# Nanobody mutations against a Streptomyces Imm50 family immunity protein

Target, an Imm50 family immunity protein from Streptomyces: MSRVGGDPEDLLDLFDEFPELTGQALFSVHIDERDCRIDLGFENAGLPSRPRRAWVEQGLNAFEMHLTFFGIRDLVLEGWTGTPKHTVHFGWMEEGRTPARDSEVRMEIRGTGELICFTAQSVKLTDVRAYRASQAI

Starting nanobody, numbered sequentially along its chain: QVQLVESGGGLVQAGGSLRLSCGASGTRIWRYTMGWYRQASGKQRELVASINIFGATNYADSVKGRFTISRDNAKNTVYLQMNSLKPEDTAVYYCKAVDLLGESNDEYWGQGTQVTVSS

The predicted pose of the binder on its target:
Amino acid sequence: MSRVGGDPEDLLDLFDEFPELTGQALFSVHIDERDCRIDLGFENAGLPSRPRRAWVEQGLNAFEMHLTFFGIRDLVLEGWTGTPKHTVHFGWMEEGRTPARDSEVRMEIRGTGELICFTAQSVKLTDVRAYRASQAI
Amino acid sequence: QVQLVESGGGLVQAGGSLRLSCGASGTRIWRYTMGWYRQASGKQRELVASINIFGATNYADSVKGRFTISRDNAKNTVYLQMNSLKPEDTAVYYCKAVDLLGESNDEYWGQGTQVTVSS
Repeated sequence: MSRVGGDPEDLLDLFDEFPELTGQALFSVHIDERDCRIDLGFENAGLPSRPRRAWVEQGLNAFEMHLTFFGIRDLVLEGWTGTPKHTVHFGWMEEGRTPARDSEVRMEIRGTGELICFTAQSVKLTDVRAYRASQAI
Repeated sequence: QVQLVESGGGLVQAGGSLRLSCGASGTRIWRYTMGWYRQASGKQRELVASINIFGATNYADSVKGRFTISRDNAKNTVYLQMNSLKPEDTAVYYCKAVDLLGESNDEYWGQGTQVTVSS
């Protein structure tokens, strides 16, 4: 049974597999303490593997995607410089640590002298937008 | 409608190798954290290995260096390569999928495949 408009399944249909994030630009970090969530915005070269027809017809050549993490704990943010981060490392479970549930993830994002890491109870792909980048990437 | 089917189990001599496969239908596996669990007779089911959508893996201490989990999203299949098998690896091995990116906490399990390691 298909879902109509606005559900996560529509965004997941843009991909045959999750895009490689190592080497992509993390351009946005949004932390909302009231909701215990973090939104990460990544900029990617090219289009998703299953792009919307209109994106191809419009000649779009880049996209951004947002991962929203919920139930945040153990947040560390060190050395933020405002420059793009090009090394992204993902952990599922740290050595010797049992997750509270199978949806739990441990995120670790490193740049030169920079670190963002945290544990989240869950993560969702919340936005994908294509655009035309003239000189980016 | 999501179904996971394990294969590749069987009888093998100690020191030997097996590759387990878990094929999925009714879904595309790239969106799930995939895992292998095992249950020996008279024991609780335990995690053996897992791999999330980001490619991060985790292994039980008892299998580190001997077992390798991998996924082939194009074939909609996850694998467990088991090398240097020991009699204590004898168990029923189960494949698990956890919906990481969806709005639900859905979990899916396969029916299991028997691995028996003789000395």

All structures and binding outcomes here come from computational prediction, not measurement.

## 1. Binder positions 30 and 54

If we introduce arginine in place of Trp30 and tryptophan in place of Phe54, predicted binding is looser than for the starting design, our first reference. In the reference, Trp30 rests against target Leu12, Asp16 and Glu17, while Phe54 meets the target's hydrophobic Phe18, Leu67 and Phe90. The candidate has no reliable pose, so either mutation could be responsible. Neither is kept.

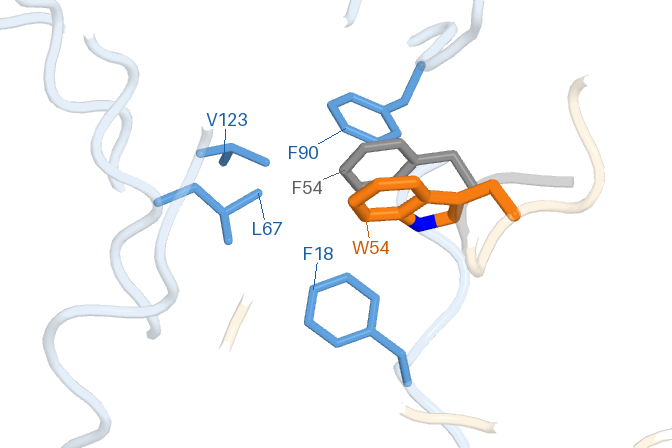
Tryptophan in place of Phe54 near target Phe18, Leu67, Phe90 and Val123, with the old side chain gray, the new one orange and target residues blue. Only one of the repeated predictions is pictured each time, with dashes for its possible hydrogen bonds; only those that persist from model to model count as bonds in the text.

## 2. Binder positions 56 and 101

When aspartate in place of Ala56 and arginine in place of Leu101 are modeled, the complex is destabilized. Ala56 ordinarily lies against target Trp92, and Leu101 against target Leu12, Val123 and Lys124. No dependable pose emerges, but putting charges on these largely nonpolar contacts is a likely cost. The reference stands.

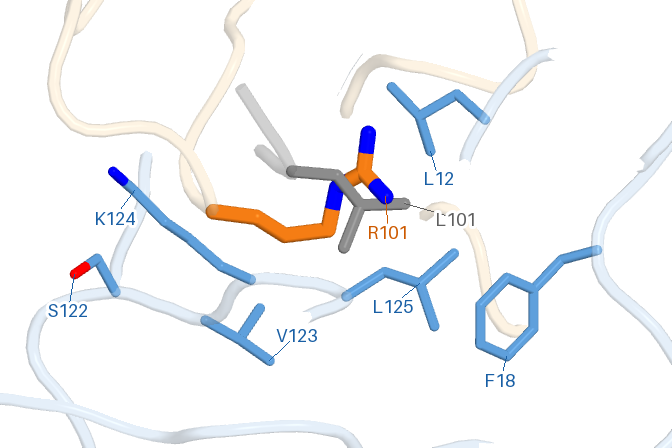
Arginine in place of Leu101, overlaid on the reference pose near target Leu12, Val123 and Lys124.

## 3. Binder positions 53 and 102

With the reference as the baseline, arginine in place of Ile53 and aspartate in place of Gly102 lower predicted affinity. The original residues only graze target Phe18 and Lys124, respectively. The candidate's placement is uncertain, and those light contacts do not explain the loss. Both mutations are dropped.

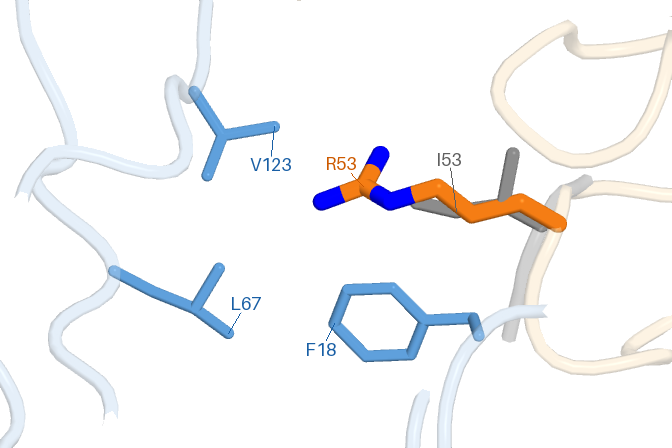
Arginine in place of Ile53, overlaid on the reference pose near target Phe18, Leu67 and Val123.

## 4. Binder positions 56 and 58

After glycine in place of Ala56 and arginine in place of Asn58, the predicted interface is plausibly more stable. Asn58 only brushes target Trp92 and Met93, whereas the longer, positive Arg58 lies against target Pro99 and forms a salt bridge with target Asp102. Gly56 gives up the Trp92 contact. The pose also shifts, and binder Trp30 gains a hydrogen bond to the target's Asp16 backbone. Credit belongs to the pair, and this candidate becomes the reference.

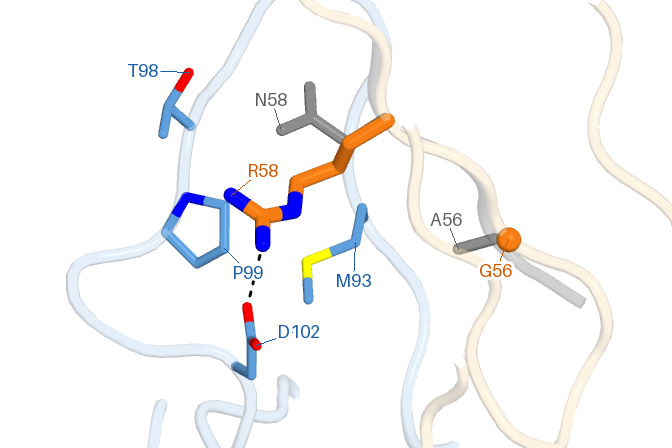
Arginine in place of Asn58 and glycine in place of Ala56, with the old binder overlaid on the new pose near target Met93, Pro99 and Asp102.

## 5. Binder positions 30 and 100

If we introduce arginine in place of Trp30 and methionine in place of Leu100, we see much looser predicted binding, with no trustworthy pose. Leu100 contacts only target Ser103, but Trp30 covers target Leu12 and the Phe15 to Phe18 loop, hydrogen bonding to its backbone. Despite the loop's acidic residues, a broad ring may suit it better than a positive charge. The reference is unchanged.

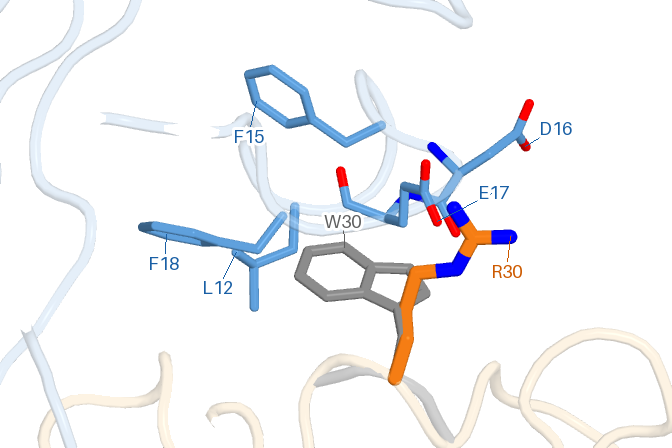
Arginine in place of Trp30, overlaid on the reference pose near target Leu12 and Phe15 through Phe18.

## 6. Binder positions 101 and 102

When threonine in place of Leu101 and leucine in place of Gly102 are modeled, the complex is strongly destabilized. Leu101 nestles against target Leu12, Phe18 and Val123, and its backbone hydrogen bonds to that of target Leu125. Threonine offers less nonpolar surface, and leucine may crowd the spot where Gly102 skims target Leu12 and Lys124. Without a reliable pose, these remain inferences. Neither mutation is retained.

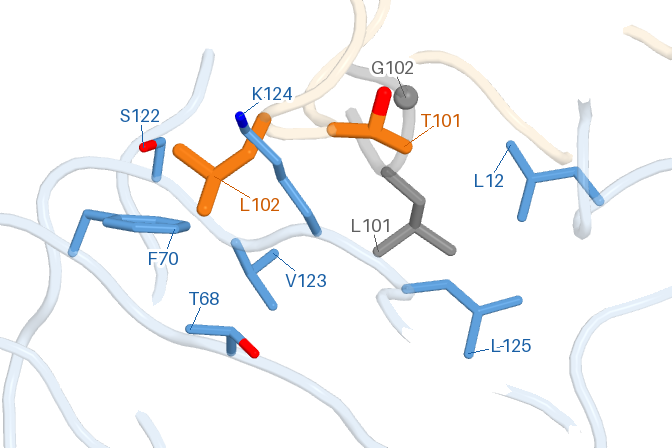
Threonine in place of Leu101 and leucine in place of Gly102, overlaid on the reference pose near target Leu12, Val123, Lys124 and Leu125.

## 7. Binder positions 102 and 103

Relative to the reference, leucine in place of Gly102 and proline in place of Glu103 sharply lower predicted affinity. Gly102 makes only glancing contact and Glu103 has no lasting partner, yet the candidate finds no convincing pose. Both mutations restrict the backbone, which may keep the binder's CDR3 loop from adopting its bound shape. The reference stays.

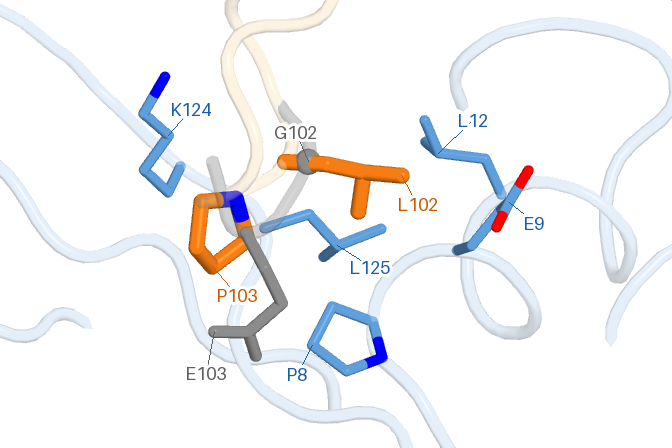
Leucine in place of Gly102 and proline in place of Glu103 near target Glu9, Leu12 and Lys124.

## 8. Binder positions 52 and 101

With threonine in place of Asn52 and isoleucine in place of Leu101, the modeled interface is plausibly less stable. Thr52 sits more firmly on target Trp92. Ile101 keeps target Leu12 and Val123 and adds Lys124, but loses Phe18 and the backbone bond to Leu125. Binder Arg58 also loses its salt bridge. The losses appear to outweigh the gains, and the candidate is set aside.

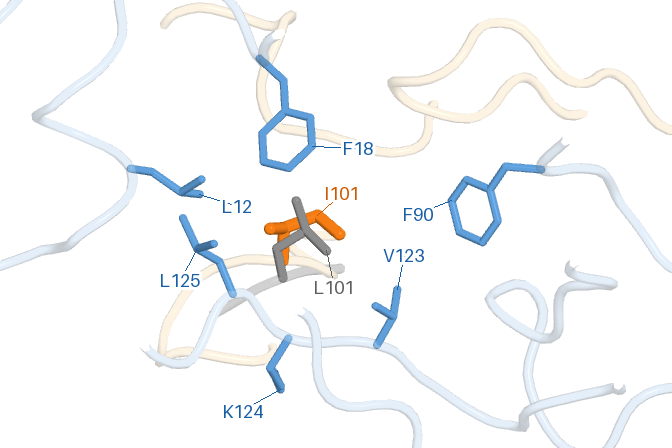
Isoleucine in place of Leu101 near target Leu12, Phe18, Val123 and Leu125.

## 9. Binder positions 53 and 103

If we introduce valine in place of Ile53 and glycine in place of Glu103, predicted binding tightens. Val53 preserves the contact with target Phe18, and Gly103 just reaches target Lys124. Such small contact changes explain little, though extra loop flexibility or one less negative charge near an acidic target might help. This is the new reference.

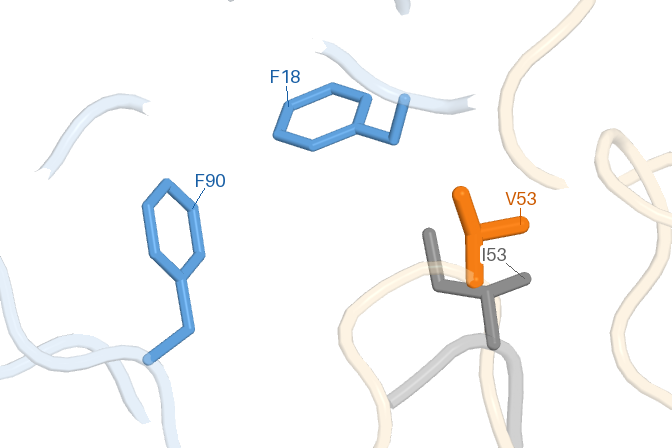
Valine in place of Ile53 near target Phe18 and Phe90.

## 10. Binder positions 52, 54 and 99

When tyrosine in place of Asn52, tyrosine in place of Phe54 and phenylalanine in place of Asp99 are modeled, the complex is destabilized. Tyr52 gains packing on target Trp92, and Phe99 on target Glu9 and Leu12. Tyr54 keeps target Phe90 but leaves Phe18 and Val123, hydrogen bonding instead to the target backbone at Gly91 and Trp92. Its hydroxyl may draw the ring out of the hydrophobic site. None of these is kept.

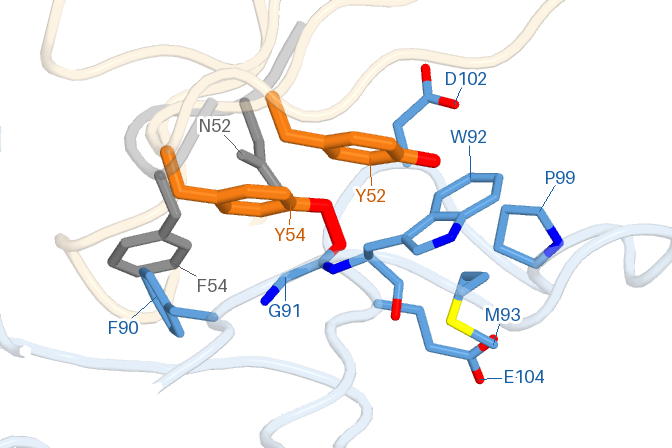
Tyrosines in place of Phe54 and Asn52 near target Phe90, Gly91 and Trp92.

## 11. Binder positions 56 and 58

Against the reference, serine in place of Gly56 and asparagine in place of Arg58 lower predicted affinity. Ser56 leans on target Trp92, but the short, neutral Asn58 only grazes target Arg97 and Pro99, forfeiting arginine's packing and its salt bridge to target Asp102. This supports a role for Arg58 without isolating it. The reference holds.

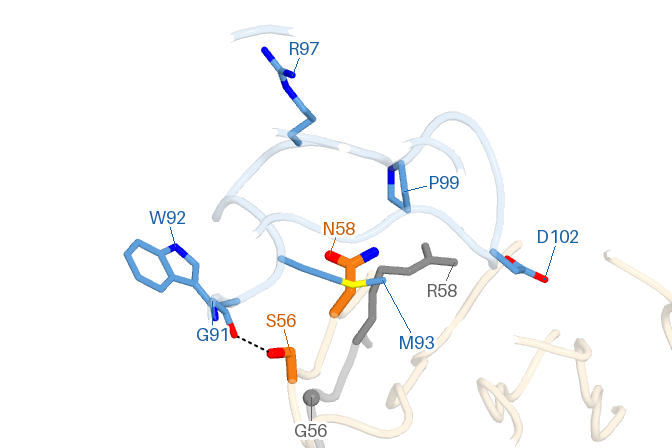
Asparagine in place of Arg58 and serine in place of Gly56 near target Trp92, Pro99 and Asp102.

## 12. Binder positions 52 and 56

After phenylalanine in place of Asn52 and asparagine in place of Gly56, the predicted interface is plausibly less stable. Both new residues press on target Trp92, which their predecessors hardly reach. Elsewhere, binder Trp30 loses its hydrogen bond to target Asp16, binder Arg31 its salt bridge to target Asp13, and binder Val53 its hold on target Phe18. Bulk beside Trp92 may unseat other contacts, and both mutations are dropped.

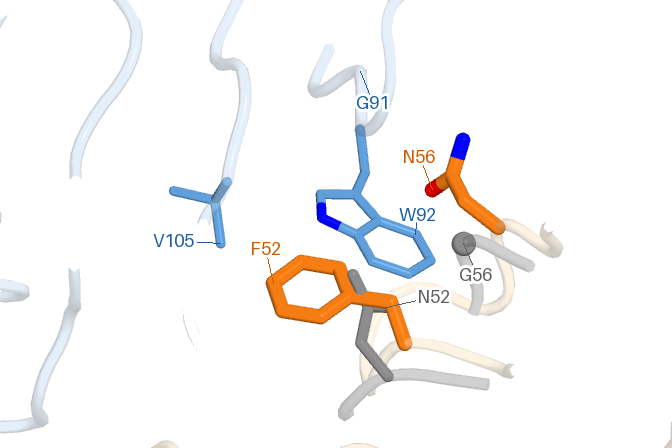
Phenylalanine in place of Asn52 and asparagine in place of Gly56 near target Gly91, Trp92 and Val105.

## 13. Binder positions 96 and 101

If we introduce arginine in place of Lys96 and isoleucine in place of Leu101, predicted binding holds about steady. Arg96 forms a salt bridge with target Asp102, where Lys96 has no consistent partner in the reference. Ile101 loses target Val123 but this time keeps Phe18 and the backbone bond to Leu125. Isoleucine thus seems tolerable, or its cost is offset by Arg96. The reference is retained.

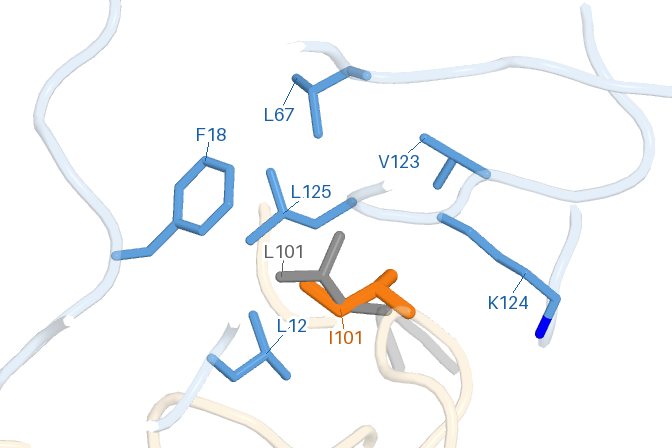
Isoleucine in place of Leu101 near target Leu12, Phe18, Lys124 and Leu125.

## 14. Binder positions 28 and 56

When threonine in place of Arg28 and phenylalanine in place of Gly56 are modeled, the complex is destabilized. Thr28 escapes the like charge of target Arg50 but loses the salt bridge to target Asp16, and Phe56 finds no stable partner. Binder Phe54 and Leu101 both slip off target Val123, which may add to the cost. Neither mutation goes forward.

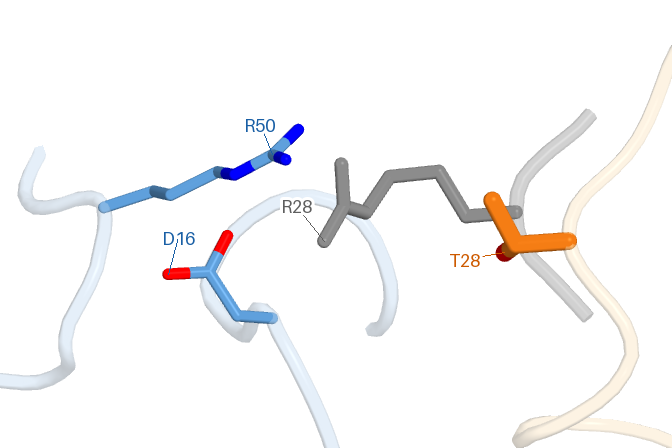
Threonine in place of Arg28 near target Asp16 and Arg50.

## 15. Binder positions 31, 32 and 100

Compared with the reference, tryptophan in place of Arg31, asparagine in place of Tyr32 and threonine in place of Leu100 raise predicted affinity. Trp31 keeps target Leu12 while surrendering salt bridges to target Asp10 and Asp13. Thr100 trades target Asp102 for Val123, and position 32 stays out of contact. Binder Asn52 now reaches target Val105, and binder Phe54 reaches target Leu67. Better hydrophobic seating may outweigh the lost charge pairs. All three mutations enter the reference.

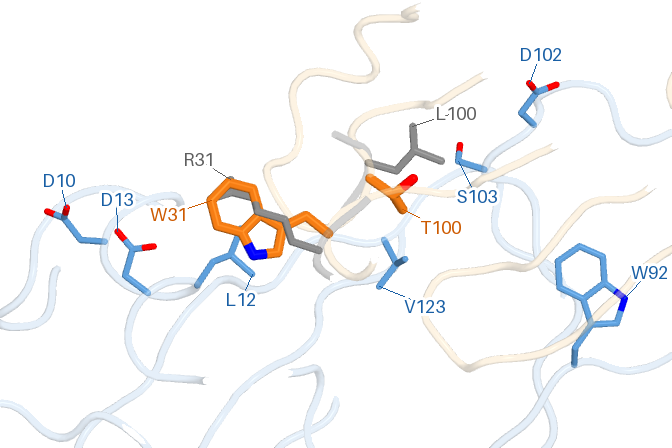
Threonine in place of Leu100 and tryptophan in place of Arg31 near target Asp10, Leu12, Asp13, Ser103 and Val123.

## 16. Binder positions 57 and 99

With tyrosine in place of Thr57 and glutamate in place of Asp99, the modeled interface is plausibly more stable. Neither original residue engages the target consistently. Tyr57 now brushes target Trp92 and Glu94, and Glu99 brushes target Leu12, while binder Leu101 loses target Val123. These contacts do not clearly account for the gain. The candidate becomes the reference.

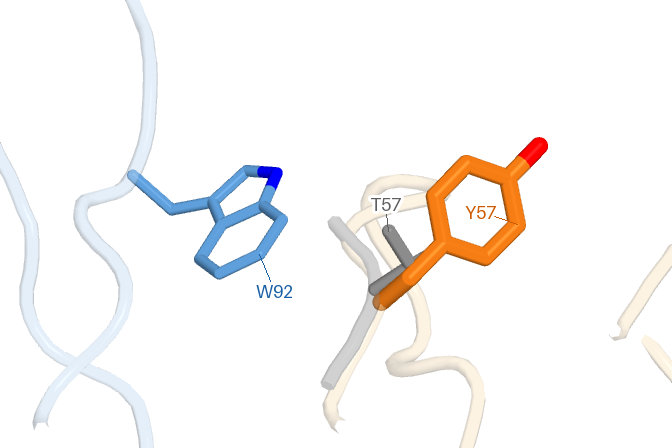
Tyrosine in place of Thr57 near target Trp92.

## 17. Binder positions 30 and 54

If we introduce proline in place of Trp30 and methionine in place of Phe54, predicted binding is far looser. Pro30 loses all of tryptophan's contacts, although binder Trp31 takes over part of that target loop. Met54 keeps target Phe90, Val105 and Met107 but loses Phe18, Leu21, Leu67, Phe69 and Val123. A flexible hydrophobic chain apparently fills this pocket less well than a ring. The reference remains.

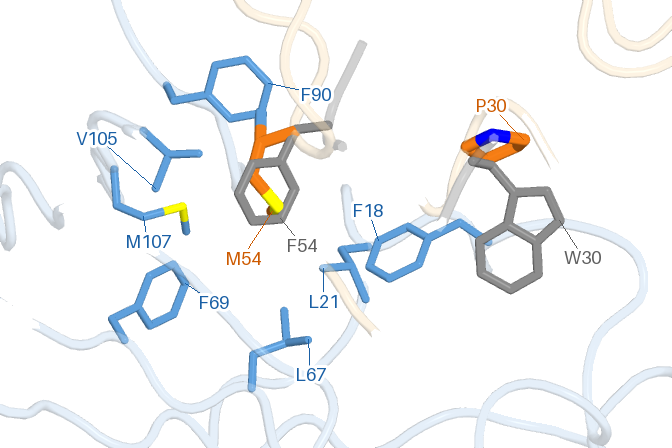
Methionine in place of Phe54 and proline in place of Trp30, shown with target Phe18, Leu67, Phe90, Val105 and Met107.

## 18. Binder positions 54 and 96

When glutamine in place of Phe54 and valine in place of Lys96 are modeled, the complex is greatly destabilized. Polar Gln54 hydrogen bonds to the target's Phe90 backbone and touches Phe18, His89 and Phe90, abandoning most of the pocket. Val96 cannot make the salt bridge that Lys96 now forms with target Asp102. The pose shifts, and both losses probably contribute. Neither mutation is kept.

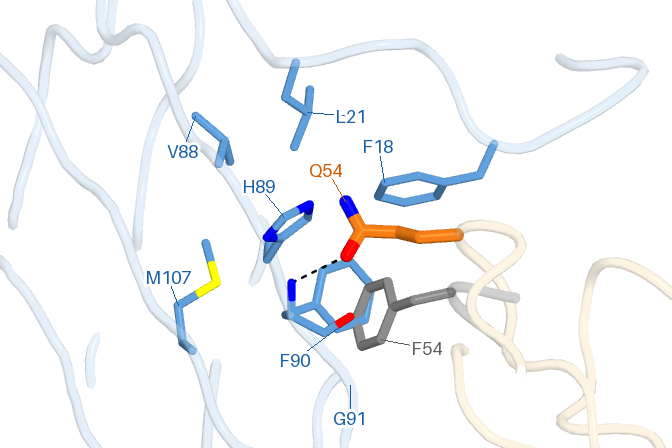
Glutamine in place of Phe54 near target Phe18, His89 and Phe90.

## What the predictions favor

The best design is candidate 16, with a confidently modeled interface and much stronger predicted binding than the start. It carries Trp31, Asn32, Val53, Gly56, Tyr57, Arg58, Glu99, Thr100 and Gly103.

Final sequence: QVQLVESGGGLVQAGGSLRLSCGASGTRIWWNTMGWYRQASGKQRELVASINVFGGYRYADSVKGRFTISRDNAKNTVYLQMNSLKPEDTAVYYCKAVETLGGSNDEYWGQGTQVTVSS

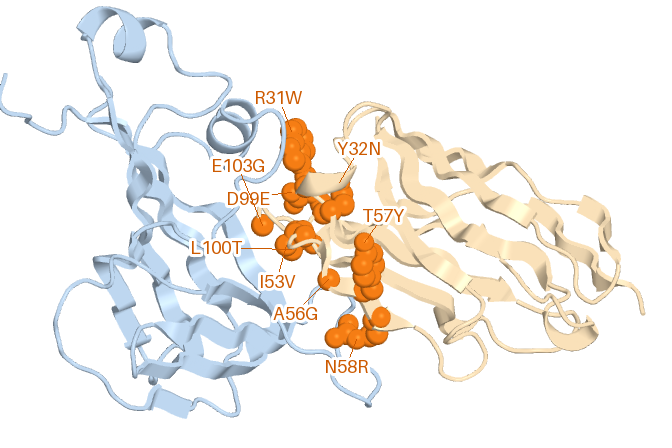
The final complex, with the target pale blue, the binder pale orange and side chains that differ from the start as orange spheres.

The predictions favor a largely hydrophobic grip, although mutations always come in groups and individual roles are inferred. Binder position 54 suits phenylalanine, in the pocket lined by target Phe18, Leu21, Leu67, Phe69, Phe90, Val105, Met107 and Val123. Position 30 suits tryptophan, spread across target Leu12 and the Phe15 to Phe18 loop. Position 101 suits leucine, or possibly isoleucine, against target Leu12 and Phe18, with its backbone bonded to target Leu125. Binder Trp31 and Thr100 extend this surface.

Positive charge appears useful near target Asp102, which binder Lys96 pairs with while binder Arg58 rests on target Pro99. The salt bridges from binder position 31 appear dispensable.

The predictions argue against replacing Trp30 or Phe54, putting polar or charged residues at binder position 101, and giving up glycine at binder positions 56 and 102. They also give no reason to pack more tightly on target Trp92 from binder position 52 or 56, since every candidate that does so has weaker predicted binding.